# Refining an antibody against a TIGR02450 family Trp-rich protein

The target, a Trp-rich protein from Gammaproteobacteria: MNQINPKKLLNSKWTAVNPVKKELHFMVTDLLLNEDNEVGECTLEAIMTRRSKVINWQDLKNSAHWLQGWK

The starting antibody Fv: VH: QVQLQESGPGLVKPSETLSLTCTVSGGSIDPNKYVWGWIRQPPGKGLEWIGSILNARYTLYNPSLKSRVTISVDTSKNQFSLKMNSMTAADTAVYYCARFLIKNDTEPNKGPILAIEYWGQGTLVTVSS VL: QSALTQPPSVSGAPGQRVAISCTGSSADPERYASVHWYQQLPRTAPKLLIYGNIYRPSGVPDRFSGSQSGTSASLVITGLQPEDEADYFCQSFDRSLEADVFGTGTKVTVL

A model of the two together, with the target as the first chain:
């Protein structure tokens, strides 16, 4: 499990363990708050292709899918 | 202060392969930090992006050049390189190496900013028989 | 087809304001990422002038400013000075081509 402080999530760098469409390196570019005013979702954008997707921020905890940093 | 310097032949014969090297000084090629790239400018004309590389693993190339271009990094020499096959007279240009800054825009859904922060001095490559 | 369109030239007297447009070929506002601007003095490498539509790097005078609306961006030079005579290029990322693209370039002449 990756250890994540949601206060440091914005601008964090990530690597897909099993890349889709050869997109390996990502940045968290936005945070989306839930109804309790806490981080619920985040926007994860591929650095090289600039394709983005919205994910539940806690998905990044799964070290089978995500590595911290650009590896 | 980071500086970039291109080196390589100034003259290439048609059909031959261009090899250029960019040497980075005043800083290191950190594969986890920056995007590195190559841009060219035919004499008296505009700028054309050739390609970019992140973390020595992921490259993106101009679709019109992709079939004949390779960009690679040698972190031990603090260098990155451009190889372009099958040169023609249309490839005569000044070639620049570059380092992109990477920043998040503060506006939602604008994505990362990748702008060319540092340019090399440029090296003219002439393709002539 | 892949270039961003700029006027070929603009001119102004010293102290005046000039503006340079940078327009994408698609009406889709999501096609292009943010716009960056470069100044190229004669026989020199380009220099970053504006990044992310509006941000000035350290050392760039505040008489240079950028803006963006829809699929068009603009560079404005106020208080035009003789040293501003140069070529200016915009640049963005085209998401449909997965490529960085430059504008066609604008020559600024100081009268």
């Amino acid at each position: 499990m990756n250890q994540i402080n949601p206060k440091k999530l914005l601008n964090s760098k990530w690597t897909a363990v099993n890349p889709v469409k050869k997109e390996l390196h990502f940045m968290v570019t936005d945070l989306l708050l839930n109804e309790d005013n806490e981080v619920g979702e985040c926007t994860l954008e591929a650095i090289m292709t600039r394709r983005s997707k919205v994910i539940n921020w806690q998905d990044l905890k799964n070290s089978a899918h995500w590595l911290q940093g650009w590896k | 202060q980071v500086q970039l310097q291109e080196s390589g032949p100034g003259l290439v014969k048609p059909s031959e392969t261009l090899s250029l090297t960019c040497t980075v000084s005043g800083g290191s090629i950190d594969p986890n930090k920056y995007v590195w790239g190559w841009i060219r400018q035919p004499p008296g004309k505009g700028l054309e992006w050739i390609g970019s590389i992140l973390n020595a693993r992921y490259t993106l190339y101009n679709p019109s050049l992709k079939s004949r271009v390779t960009i690679s990094v040698d972190t031990s020499k603090n260098q990155f390189s451009l190889k372009m096959n099958s040169m023609t007279a249309a490839d005569t240009a000044v070639y620049y190496c570059a380092r992109f800054l990477i920043k998040n825009d503060t506006e939602p859904n604008k994505g990362p900013i990748l702008a060319i922060e540092y340019w090399g001095q440029g090296t003219l490559v002439t393709v002539s028989s | 087809q892949s270039a961003l369109t700029q006027p070929p030239s603009v001119s102004g007297a010293p102290g005046q304001r000039v503006a340079i447009s940078c327009t994408g070929s698609s009406a889709d506002p999501e096609r292009y990422a943010s716009v960056h601007w470069y100044q190229q003095l004669p026989r020199t490498a380009p220099k970053l002038l504006i990044y992310g539509n509006i941000y000035r790097p350290s050392g760039v005078p505040d008489r240079f400013s950028g803006s963006q609306s829809g699929t068009s961006a603009s560079l404005v030079i106020t208080g035009l000075q003789p040293e501003d005579e140069a070529d200016y290029f915009c640049q963005s990322f085209d998401r449909s081509l997965e490529a960085d693209v430059f504008g066609t370039g604008t020559k600024v002449t100081v009268l």

Residues are numbered sequentially along each chain, not by an antibody convention. The site spans target strands bearing Asn11, Lys13, His25, Thr29, Glu45, Arg50 and Arg51, and loops bearing Lys22, Leu24, Ile47, Met48, Thr49, Trp70 and Lys71. Initially, heavy-chain CDR-H2 lies against target His25, Met48 and Trp70, CDR-H3 reaches from Asn11 to Arg50, and light-chain CDR-L3 covers Thr49 and Arg50.

All structures and binding effects here are computed, not measured. Each design is built from and compared with the parent, the best design so far.

## 1. Heavy-chain Leu114Asp and light-chain Asp100Gln

Leu114 in CDR-H3 rests against target Ile47 and Arg50, while Asp100 in CDR-L3 only grazes Arg50. The pair is predicted to be deleterious. Asp114 forms a salt bridge with Arg50 but leaves Ile47, and Gln100 makes no persistent contact. Either the lost hydrophobic packing or the lost light-chain charge could be responsible.

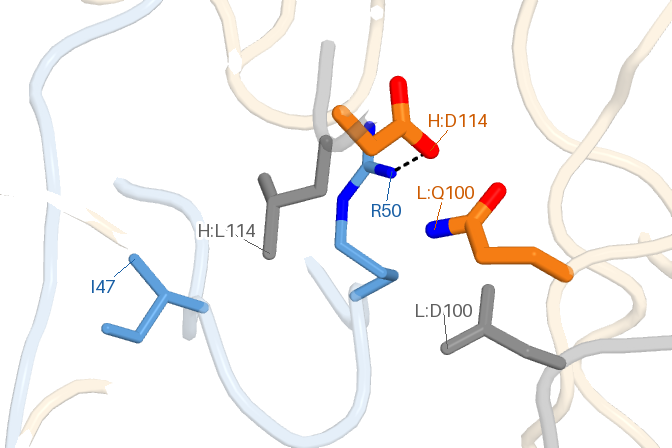
Heavy-chain Leu114Asp and light-chain Asp100Gln beside target Ile47 and Arg50, with old side chains gray, new ones orange and target residues blue. Only one of the repeated predictions is pictured each time, with dashes for its possible hydrogen bonds; the text follows the consensus of the predictions, so the two can differ.

## 2. Heavy-chain Lys33Asp

Lys33 in CDR-H1 brushes target Lys13 and Trp70. Reversing its charge is predicted to be beneficial, and this design becomes the parent. Asp33 packs against both residues and forms a salt bridge with Lys13. Replacing repulsion with attraction probably outweighs the hydrogen bonds lost by heavy-chain Asn32 and Asn55.

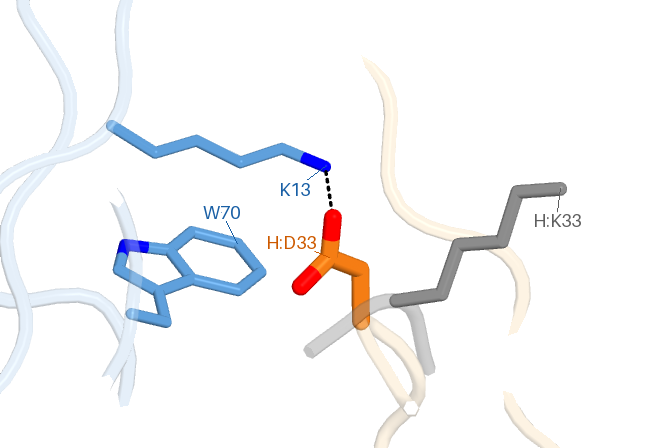
Heavy-chain Lys33Asp with target Lys13 and Trp70.

## 3. Heavy-chain Asn55Phe and light-chain Glu98Asp

Asn55 in CDR-H2 hydrogen-bonds to the backbone of target Trp70 and Lys71. Glu98 in CDR-L3 touches target Thr49 and pairs with Arg51. By the score, this design is inferior. Phe55 packs against His25, Ile47 and Trp70 but cannot supply those hydrogen bonds, and the shorter Asp98 keeps its salt bridge while losing Thr49. Either loss may contribute.

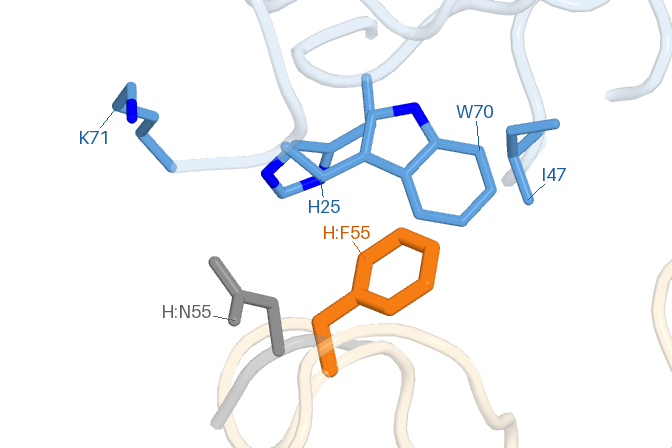
Heavy-chain Asn55Phe with target His25, Ile47, Trp70 and Lys71.

## 4. Light-chain Asp100Ala

Asp100 makes only glancing contact with target Arg50. Its replacement is predicted to be severely damaging, and the complex can no longer be modelled with confidence. So slight a contact does not explain this result. The carboxylate may attract Arg50 from a distance or help shape CDR-L3.

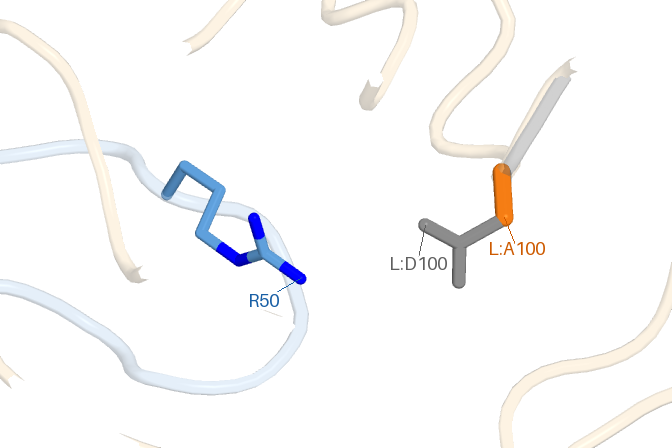
Light-chain Asp100Ala near target Arg50, with the variant superimposed on the parent's pose.

## 5. Heavy-chain Asp33Phe

Asp33 pairs with target Lys13 and lies against Trp70. An aromatic ring here is predicted to be deleterious. Phe33 finds no stable partner, suggesting that hydrophobic bulk cannot replace charge complementarity at this position.

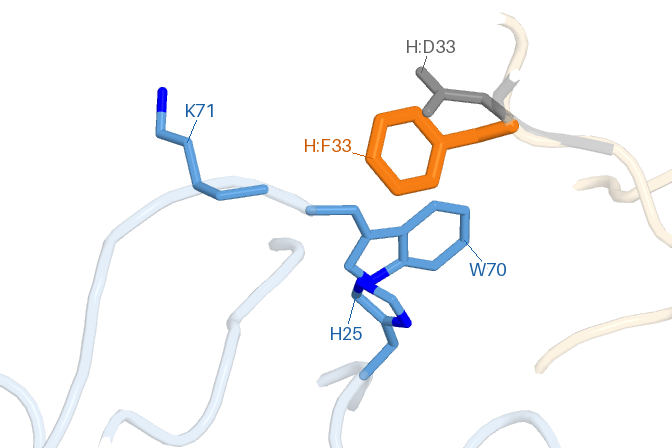
Heavy-chain Asp33Phe with target His25, Trp70 and Lys71, the parent superimposed on the new pose.

## 6. Light-chain Arg95Lys

Arg95 in CDR-L3 lies along target Arg50 and hydrogen-bonds to its backbone. The substitution is predicted to be neutral, so the parent stays. Lys95 keeps the packing without the hydrogen bond, which therefore appears dispensable.

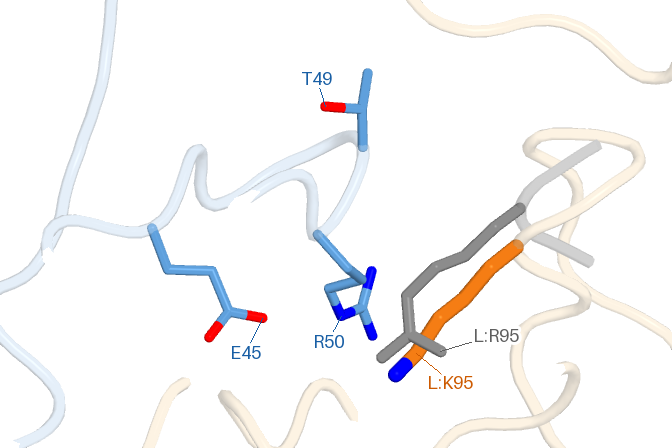
Light-chain Arg95Lys with target Glu45, Thr49 and Arg50.

## 7. Heavy-chain Pro112Val and light-chain Ala33Gly

Pro112 in CDR-H3 contacts target Thr29, Glu45 and Ile47, while Ala33 in CDR-L1 skims Arg50. The combination is predicted to be advantageous, and both substitutions enter the parent. Val112 packs against Glu45, Ile47 and Arg50 and makes a backbone hydrogen bond with Glu45, whereas Gly33 has no lasting contact. Unlike proline, valine has a backbone NH to donate. This could explain the gain, but neither substitution is tested alone.

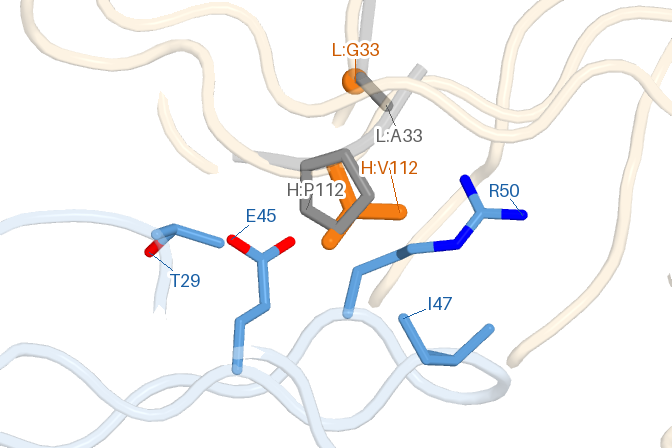
Heavy-chain Pro112Val and light-chain Ala33Gly with target Thr29, Glu45, Ile47 and Arg50.

## 8. Heavy-chain Asp33Lys

In the new parent, Asp33 still pairs with target Lys13 and touches Trp70. Restoring lysine gives an inferior design by the score. The salt bridge disappears and Lys33 merely brushes Trp70, consistent with Lys13 disfavoring a positive neighbor.

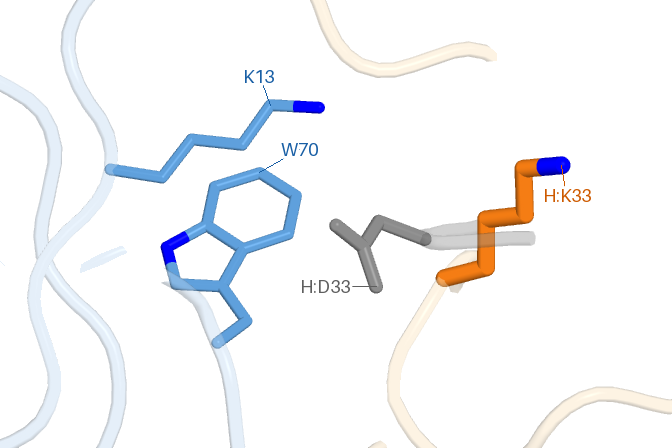
Heavy-chain Asp33Lys with target Lys13 and Trp70.

## 9. Heavy-chain Leu60His

Leu60 in CDR-H2 sits against target Met48. Histidine is predicted to be tolerated, and the parent is unchanged. His60 also packs against Met48, so this contact apparently does not require an aliphatic side chain.

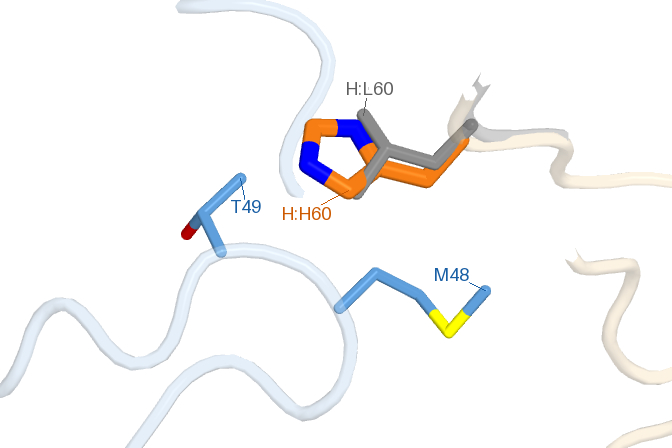
Heavy-chain Leu60His with target Met48 and Thr49.

## 10. Heavy-chain Asp33Glu

This substitution lengthens the acid that meets target Lys13 and Trp70. The predicted effect is neutral, and aspartate stays. Glu33 only grazes both residues, without a salt bridge. Since lysine and phenylalanine fare worse, negative charge near Lys13 may matter more than exact pairing.

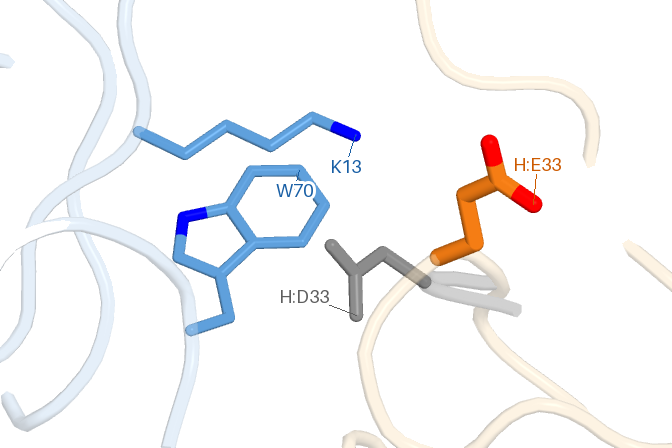
Heavy-chain Asp33Glu with target Lys13 and Trp70.

## 11. Heavy-chain Ser52Leu and Leu60Trp

In CDR-H2, Ser52 lies at the fringe of target Met48 and Leu60 packs against it. The pair is predicted to be tolerated, without gain, and is not retained. Leu52 remains peripheral, while Trp60 spreads across target Lys22, Met48 and Thr49. Losses nearby, including heavy-chain Val35 against Met48, may offset the added surface.

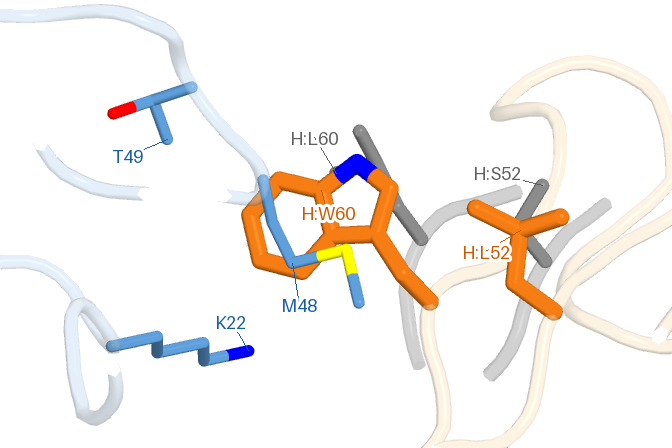
Heavy-chain Ser52Leu and Leu60Trp with target Lys22, Met48 and Thr49.

## 12. Heavy-chain Tyr58Asp

Tyr58 in CDR-H2 contacts target Lys22 and Met48 and hydrogen-bonds to the Lys22 backbone. This design is superior by the score and becomes the parent. Asp58 gives up Lys22, keeps Met48, and both packs against and hydrogen-bonds to target His25. A short carboxylate plausibly suits this histidine and its lysine-rich surroundings better than a bulky ring does.

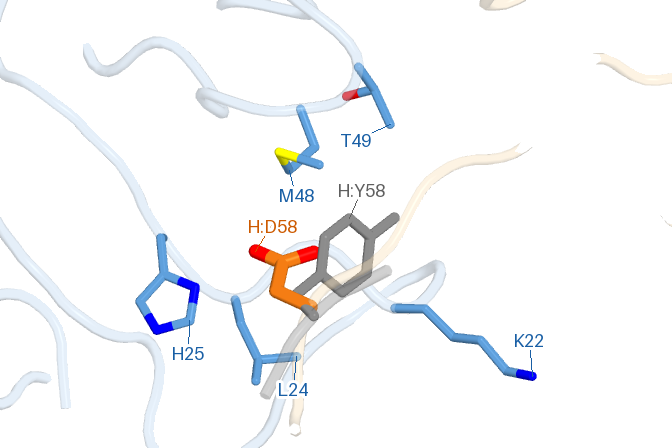
Heavy-chain Tyr58Asp with target Lys22, Leu24, His25, Met48 and Thr49.

## 13. Light-chain Asp100Glu

Asp100 remains at the edge of target Arg50. Lengthening it is predicted to be neutral, so aspartate is kept. Glu100 reaches Arg50 to form a salt bridge, yet this brings no clear gain. Given the alanine result, the charge itself seems to be what counts.

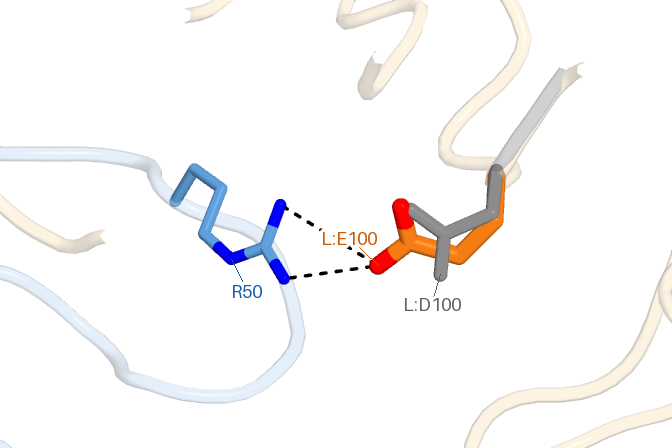
Light-chain Asp100Glu with target Arg50.

## 14. Heavy-chain Leu60His

Leu60 still contacts target Met48, now with heavy-chain Asp58 nearby. Histidine is again predicted to be tolerated and is not carried forward. His60 preserves the Met48 contact, supporting the view that this position is permissive.

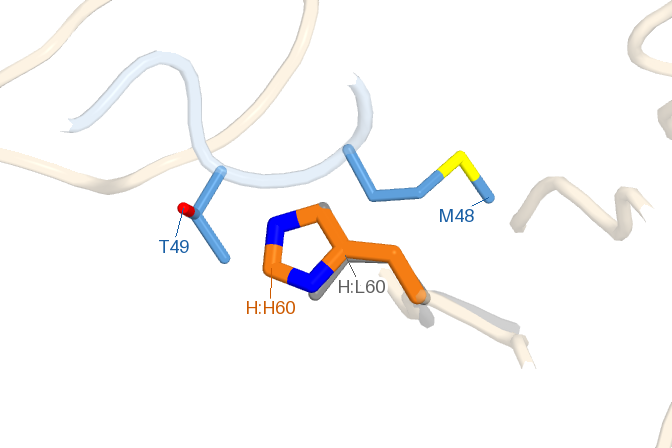
Heavy-chain Leu60His beside target Met48 and Thr49.

## 15. Heavy-chain Leu114Tyr

Leu114 packs against target Ile47 and Arg50. The prediction for tyrosine is neutral, and leucine stays. Tyr114 keeps both contacts and adds hydrogen bonds to target Glu45 and the Ile47 backbone, while heavy-chain Val112 loses Ile47. The new bonds may only repay that loss and the cost of displacing water.

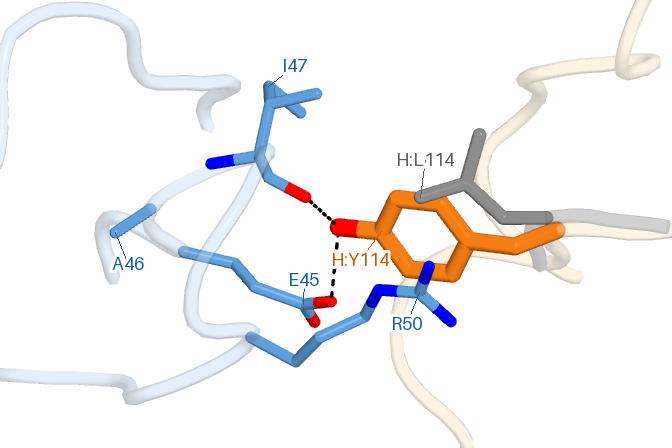
Heavy-chain Leu114Tyr with target Glu45, Ala46, Ile47 and Arg50.

## What the target favors

The best overall is design 12, which carries heavy-chain Lys33Asp, Tyr58Asp and Pro112Val and light-chain Ala33Gly. It is far superior to the start by the score, and its interface is modelled with confidence.

Its sequence: VH: QVQLQESGPGLVKPSETLSLTCTVSGGSIDPNDYVWGWIRQPPGKGLEWIGSILNARDTLYNPSLKSRVTISVDTSKNQFSLKMNSMTAADTAVYYCARFLIKNDTEPNKGVILAIEYWGQGTLVTVSS VL: QSALTQPPSVSGAPGQRVAISCTGSSADPERYGSVHWYQQLPRTAPKLLIYGNIYRPSGVPDRFSGSQSGTSASLVITGLQPEDEADYFCQSFDRSLEADVFGTGTKVTVL

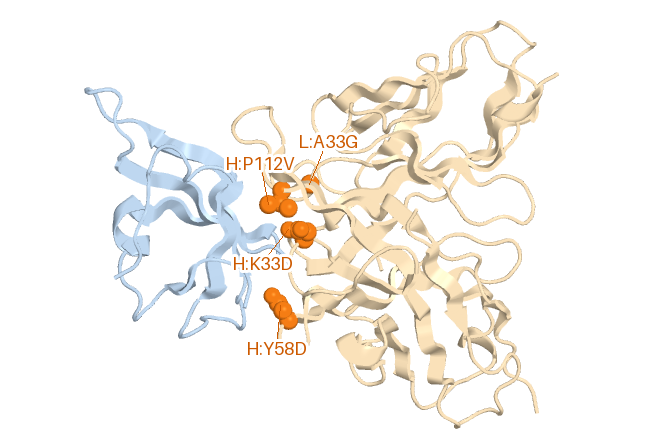
The final complex, with the target pale blue, the binder pale orange and side chains that differ from the start as orange spheres.

The predictions favor acidic side chains around a hydrophobic center. They prefer Asp or Glu at heavy-chain 33 near target Lys13, Asp at heavy-chain 58 against target His25, and Asp or Glu at light-chain 100 near target Arg50.

In the center, heavy-chain Val35 and Leu60 cover target Met48, Leu54 and Ile102 cover Trp70, and Val112 and Leu114 cover Ile47. Position 60 also accepts histidine, and 114 accepts tyrosine. Valine at 112, with its free backbone NH, is favored in combination with light-chain Gly33. Heavy-chain Asn104 against target Asn11 and Thr29, and light-chain Phe93 against Thr49 and Arg50, persist in the models but are untested.

The predictions argue against lysine or phenylalanine at heavy-chain 33 and, most strongly, alanine at light-chain 100. Heavy-chain Asp114 and Phe55 are suspect, though each appears only alongside another substitution. An added salt bridge, hydrogen bond or larger ring does not by itself ensure better predicted binding.